# Minibinder changes against the acetylase RimI

The binder covered a mixed surface of helices, strands and loops on RimI, the ribosomal protein S18 acetylase from Sphingobacteriaceae, where aromatic and methionine side chains lay among polar and charged ones. All structures and outcomes here were predicted by computation, and none was measured.

Target sequence: MEIVNATADDIPVIHELAEKIWWPTYRPILSDEQISFMLKNMYSEDALLQQIQSGMKFILVKRENHNVAFAGYSKENEAVLKIHKIYVLPSEQGKGTGKNLIEYLTSIARELSIPQVELNVNRANPALGFYEKMGFEIAETVDIPYHQFVLNDYVMRKKLS

Starting minibinder, 63 residues: MDLDNMTSEELREELMEQLEYIAKHGSNREIRRIVLEIIEKIKDKDKELAYYGWDIVIFWYVI

A model of the two together, with the target as the first chain:
Amino acid sequence: MEIVNATADDIPVIHELAEKIWWPTYRPILSDEQISFMLKNMYSEDALLQQIQSGMKFILVKRENHNVAFAGYSKENEAVLKIHKIYVLPSEQGKGTGKNLIEYLTSIARELSIPQVELNVNRANPALGFYEKMGFEIAETVDIPYHQFVLNDYVMRKKLS
Amino acid sequence: MDLDNMTSEELREELMEQLEYIAKHGSNREIRRIVLEIIEKIKDKDKELAYYGWDIVIFWYVI
């Protein structure tokens, strides 16, 4: 398993991974309308380019020459590295890929002397238990309006010292 | 910044400045909070600009 920095050349791969992962991840908890809308607005190739150009960092996970996961992160401030995106193909379940991704992102935060990692997770997403096992704690409950939708999330933080 | 005392035109201009900042430098928690607050104040008067603002800020809020 290999984790590499993504560039704009990898946008088609990230777009394709997002399309394959979002549907099985979110169909149990979001409407098809919301899934389709958010994929188009956040994971179109033009949207991904805008995110990279604005300074969001992307990484890809490769297994035996296949792209199987991606993440997006940025330095929020001197205290927090924020994981904006973390997605693993369903076929990778049970291989420790999510854990390896979190550990990799944690090592980036440590190298930058950032004492915390933060992420948002939908309150109905079963990944909540996984993040708790990785040392994240619920820090806030938020409801973020977005067009006709509302994002019903927990903000979770992991302290690294 | 006192958003409650700004005119609609001042709010629209401030939103565009914040969104231009995000496009060049990325966002942070305070910028995202300000953007969403402005969007809430203008959404009934300028829905197209509110949609534009939501579509940019969401990159940094979500998953």

Each trial was compared with the baseline, meaning the best design up to that point.

## 1. Y61I/V62G

Y61I/V62G, in the binder's C-terminal tail, was superior by the score and became the baseline. Isoleucine kept the tyrosine's packing on target I144 and its backbone hydrogen bond to N120. Glycine gave up the valine's contact with target L151 and only grazed H84 and N120. Elsewhere, binder I58 traded target L151 for M38, while binder R32 and L36 gained packing on target K82 and I144, respectively. A slimmer tail may have settled more easily, but neither change was tested alone.

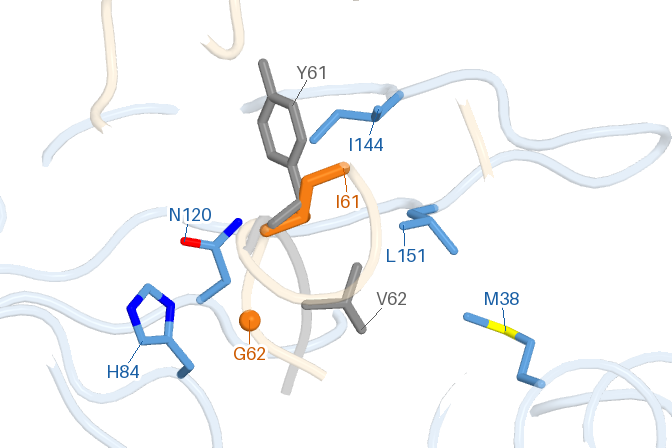
Y61I/V62G near target H84, N120, I144 and L151, with old side chains gray, new ones orange and target residues blue. Here and below, any dashes link polar atoms that lie close in one sampled model; a bond that most other predictions lack is treated as absent in the text.

## 2. R32H

R32H, in helix 2, was far inferior by the score. The arginine had formed a salt bridge with target E76 and packed on K82 despite their like charges. The variant could not be placed confidently, perhaps because the shorter, mostly neutral histidine could not replace that bridge.

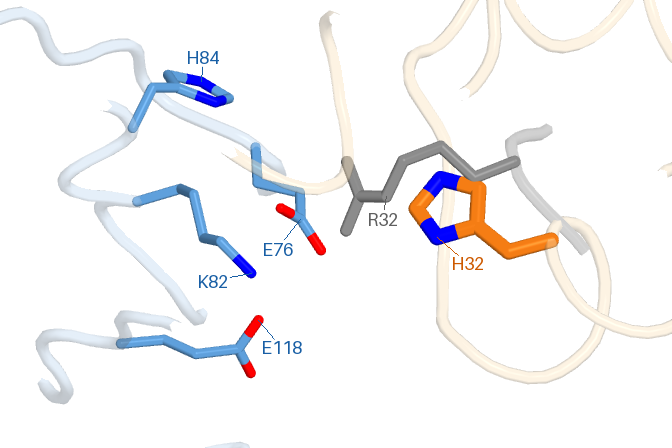
R32H with target E76, K82, H84 and E118.

## 3. W54D

By the score, W54D in helix 3 was far inferior. The tryptophan had lain against the target loop of P145, Y146 and H147, hydrogen-bonding to the P145 backbone. No reliable binding mode emerged with aspartate, which suggested that this loop needed a broad, largely nonpolar partner.

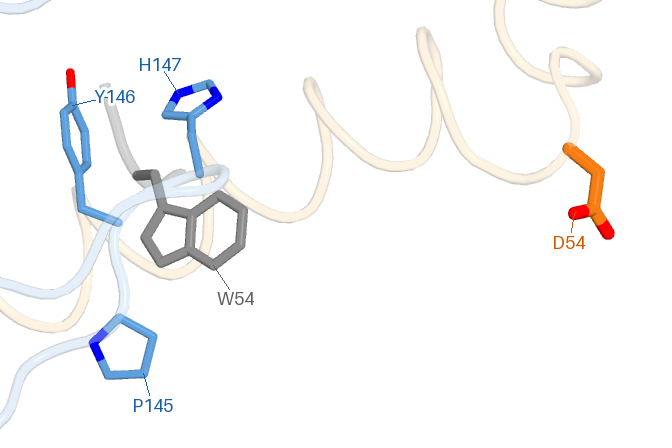
W54D, laid onto the earlier design's pose, with target P145, Y146 and H147.

## 4. D55L

D55L, also in helix 3, proved inferior by the score. Aspartate had hydrogen-bonded to target N41, Y146 and H147, whereas leucine merely packed on N41. A new contact between binder E40 and target P145 apparently did not make up for the lost polar network.

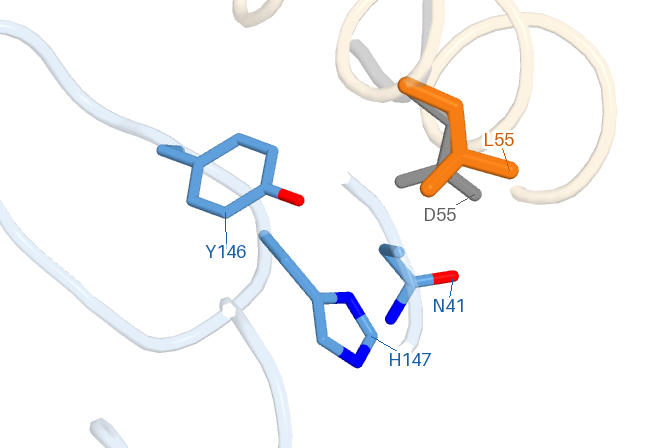
D55L with target N41, Y146 and H147.

## 5. D55E

The conservative change D55E came out far inferior by the score. Glutamate preserved the charge, yet the complex had no dependable pose. Together with the leucine result, this suggested that the bonds to target N41, Y146 and H147 required both a polar group and aspartate's short reach.

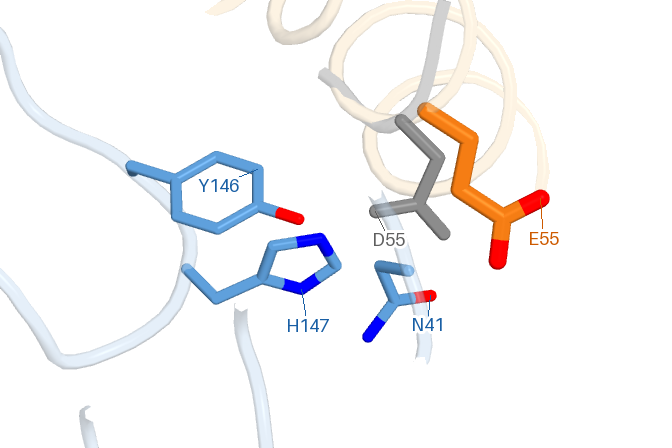
D55E with target N41, Y146 and H147.

## 6. H25S/W60V

H25S/W60V, spanning helices 1 and 3, was far inferior by the score, and its position on the target was uncertain. Binder H25 had only brushed target S54, while W60 had packed on target S54, M56 and H84 and made a backbone hydrogen bond to H84. Losing the tryptophan seemed the likelier cause, though the pair could not establish that.

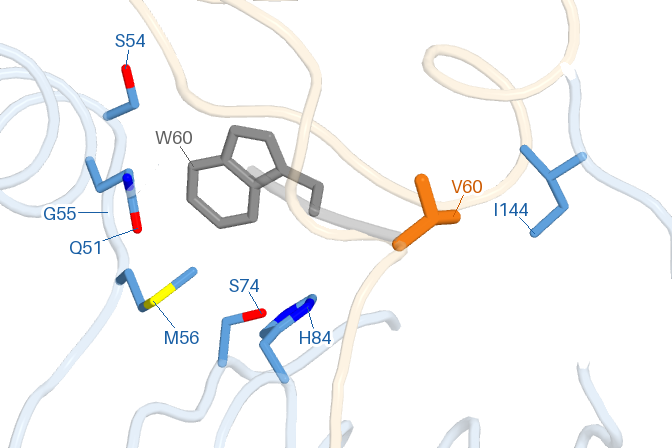
W60V with target S54, M56, H84 and their neighbours.

## 7. W60T

On its own, W60T was also far inferior by the score and yielded no trustworthy pose. Replacing the tryptophan was therefore enough to disrupt the predicted complex. Small, polar threonine presumably could not cover target S54, M56 and H84 as the large ring had.

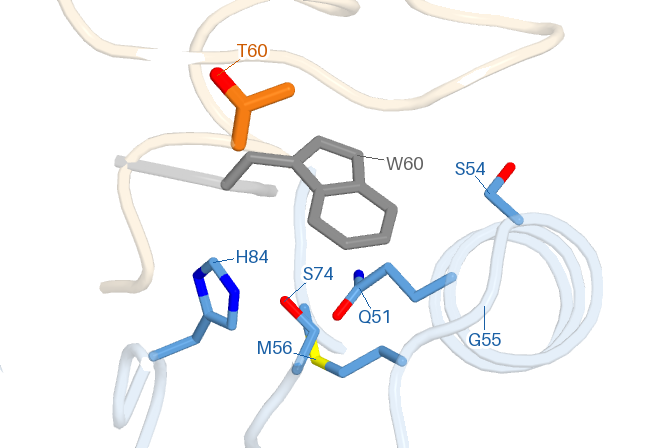
W60T with target S54, M56, H84 and their neighbours.

## 8. G62H

The score rated G62H, in the tail, inferior. Where glycine had made only glancing contact, histidine packed on target H84 and N120 and hydrogen-bonded to the N120 backbone. However, binder I61 lost its backbone bond to target N120, and binder I63 lost those to target Y43 and H84. The added bulk probably pushed the tail out of position.

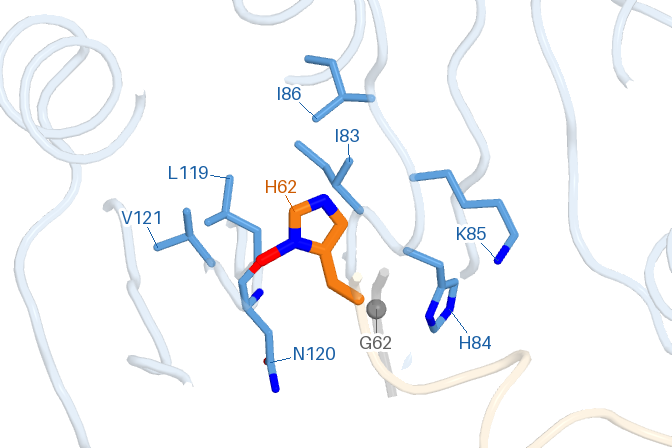
G62H with target H84, K85, N120 and their neighbours.

## 9. H25Q/Y51L

H25Q/Y51L, in helices 1 and 3, turned out far inferior by the score. Glutamine stayed at the fringe of target S54, and leucine packed on target H147 as tyrosine had. Binder R29 gained a salt bridge to target E118, while binder R32 stopped packing on target K82. These modest shifts did not explain so large a drop, and neither change could be singled out.

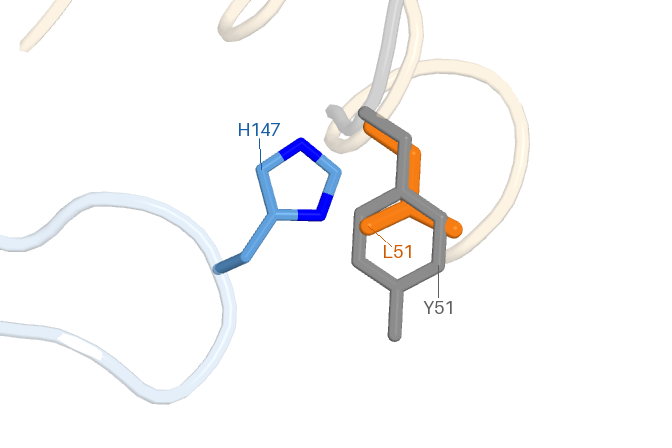
Y51L with target H147.

## 10. A23L

A23L, in helix 1, was superior by the score and was carried forward. Leucine retained the alanine's backbone hydrogen bond to target S54 and added packing on Q50; binder E40 also came against target P145. The longer side chain likely helped by covering the nonpolar stem of the glutamine.

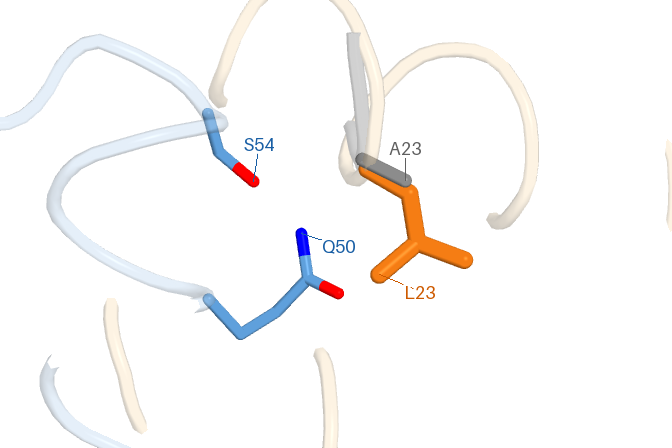
A23L with target Q50 and S54.

## 11. Y51N

With Y51N in helix 3, the design was superior by the score, making it the new baseline. Tyrosine had simply packed on target H147, whereas asparagine both packed on it and formed a hydrogen bond. A compact amide seemed a good match for the histidine's polar ring.

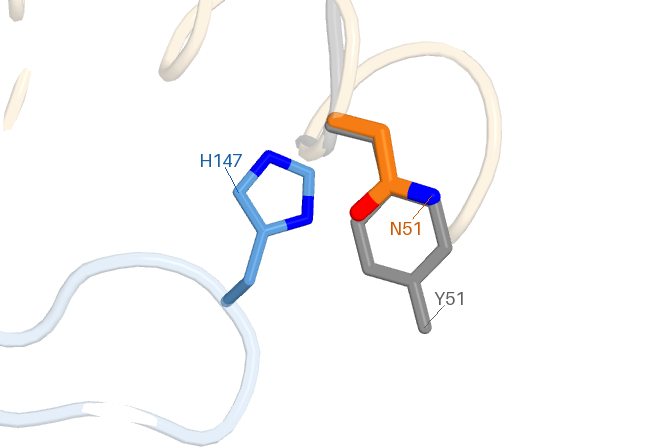
Y51N with target H147.

## 12. W54S/W60L

W54S/W60L, both in helix 3, was far inferior by the score. Of the tryptophan's partners in the target loop, serine touched only Y146. Leucine kept the backbone bond to target H84 but none of the packing. Binder L23 and G26 also lost their bonds to target S54, and L23 left Q50. New packing on target E140, P145 and H147 evidently did not compensate. The result fitted a need for large rings, without showing how much each change cost.

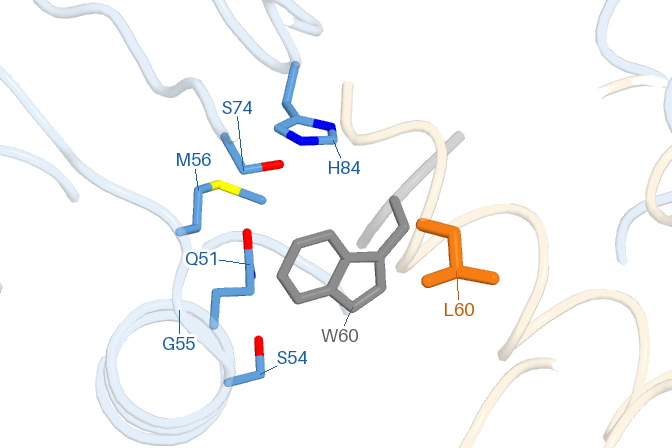
W60L with target S54, M56, H84 and their neighbours.

## 13. I63Y

At the binder's last residue, I63Y was superior by the score and joined the baseline. In the preceding baseline, isoleucine had packed on target W22, M38 and M42, with backbone bonds to Y43, H84 and K85. Tyrosine kept all of these, added packing on target Y26, L151 and D153, and hydrogen-bonded to N122 and D153. Binder I61 lost backbone bonds to target K82 and N120. The pocket appeared to suit a ring with a polar tip.

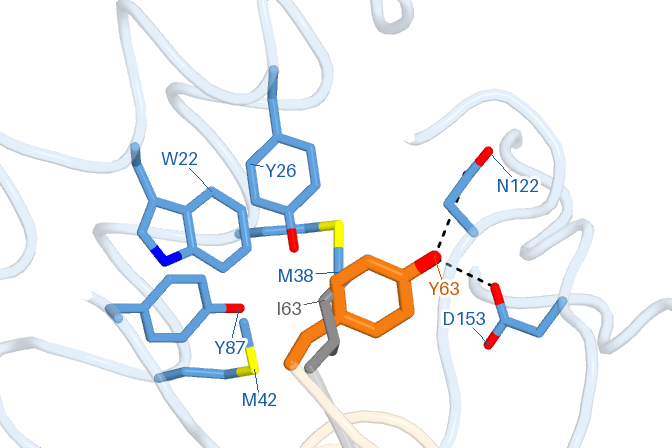
I63Y with target W22, Y26, M38, M42, N122 and D153.

## 14. S27H

S27H, in the loop between helices 1 and 2, was inferior by the score. Serine had scarcely reached target E76, and histidine made only marginal contact with E76 and H84. Binder R29 exchanged its backbone bond to target E76 for packing, binder L23 lost a backbone bond to target Q50, and binder R32 no longer packed on target K82. Although binder I61 regained its bond to target K82, the larger residue may have disturbed the loop for little return.

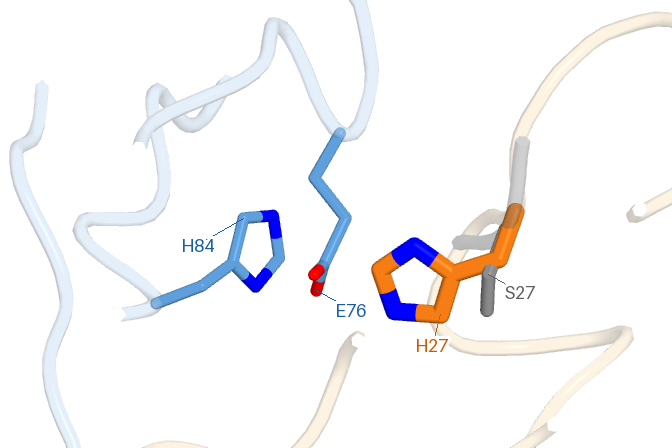
S27H with target E76 and H84.

## 15. I58K

The helix 3 change I58K was far inferior by the score. Isoleucine had packed on target M38, M42 and Y146. Lysine lost M38 but packed on target N41 and hydrogen-bonded to its backbone. Binder I61 gained contacts with target M42, Y146 and L151, while binder L23 and R32 lost contacts with target Q50 and K82, respectively. Placing a charge in this nonpolar patch was probably costly.

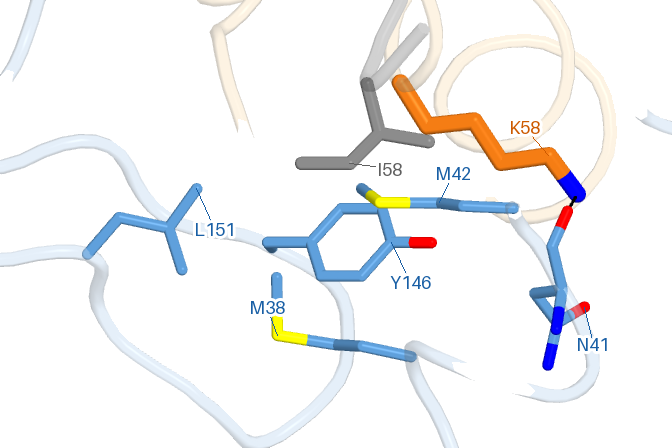
I58K with target M38, N41, M42, Y146 and L151.

## 16. Y63L

Y63L, at the C terminus, was inferior by the score. Leucine kept the backbone bonds and the packing on target W22, M38, M42 and L151, and binder I61 recovered its bond to target N120. The contact with target Y26 and all those with N122 and D153 were gone. As with isoleucine, a purely aliphatic side chain seemed to satisfy only part of the pocket.

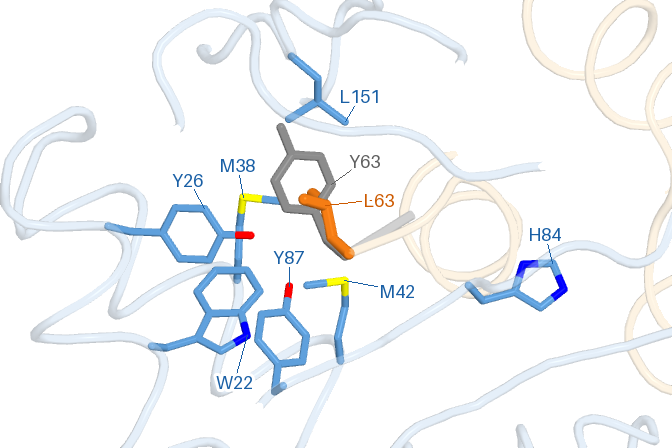
Y63L with target W22, Y26, M38, M42 and L151.

## 17. L23K

L23K, in helix 1, was about level by the score, so the baseline kept leucine. Lysine held the backbone bond to target S54 but lost both the bond and the packing with Q50, while binder I61 gained contact with target L151. The Q50 contact thus appeared dispensable, and length alone may have distinguished leucine and lysine from alanine.

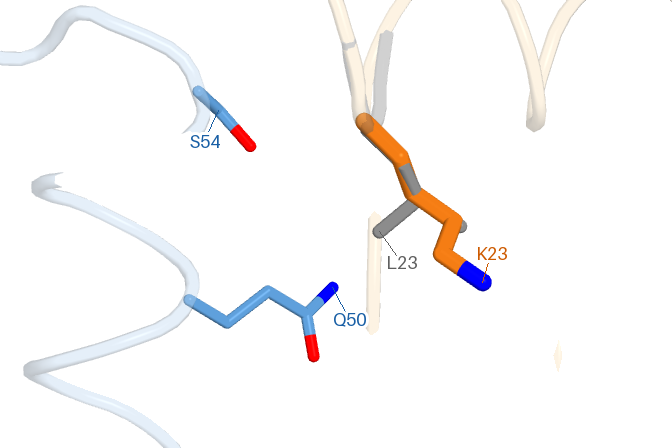
L23K with target Q50 and S54.

## The final design and what RimI favors

The best design carried A23L/Y51N/Y61I/V62G/I63Y. It was far superior to the start by the score, and its interface was predicted with confidence.

Final sequence: MDLDNMTSEELREELMEQLEYILKHGSNREIRRIVLEIIEKIKDKDKELANYGWDIVIFWIGY

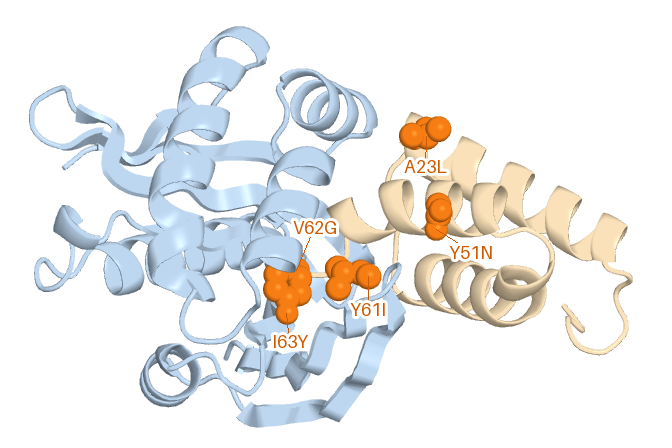
The final complex, with the target pale blue, the binder pale orange and side chains that differ from the start as orange spheres.

The predictions favored an interface built on helix 3 and the tail. They called for large rings at binder positions 54 and 60, against the target's P145–H147 loop and its M56/H84 patch, and a nonpolar residue at binder 58 against the target's methionines. Binder F59 also packed there, on target M42, but was never varied. Polar sites favored specific partners: binder D55 for target N41, Y146 and H147, binder N51 for target H147, and binder R32 for target E76. Tyrosine at binder 63 served both the nonpolar and polar parts of its pocket, while binder 23 accepted leucine or lysine.

The predictions argued against shrinking either interface tryptophan, lengthening D55 or making it nonpolar, replacing R32 with histidine, putting a charge at binder 58, or adding bulk at binder 27 or 62.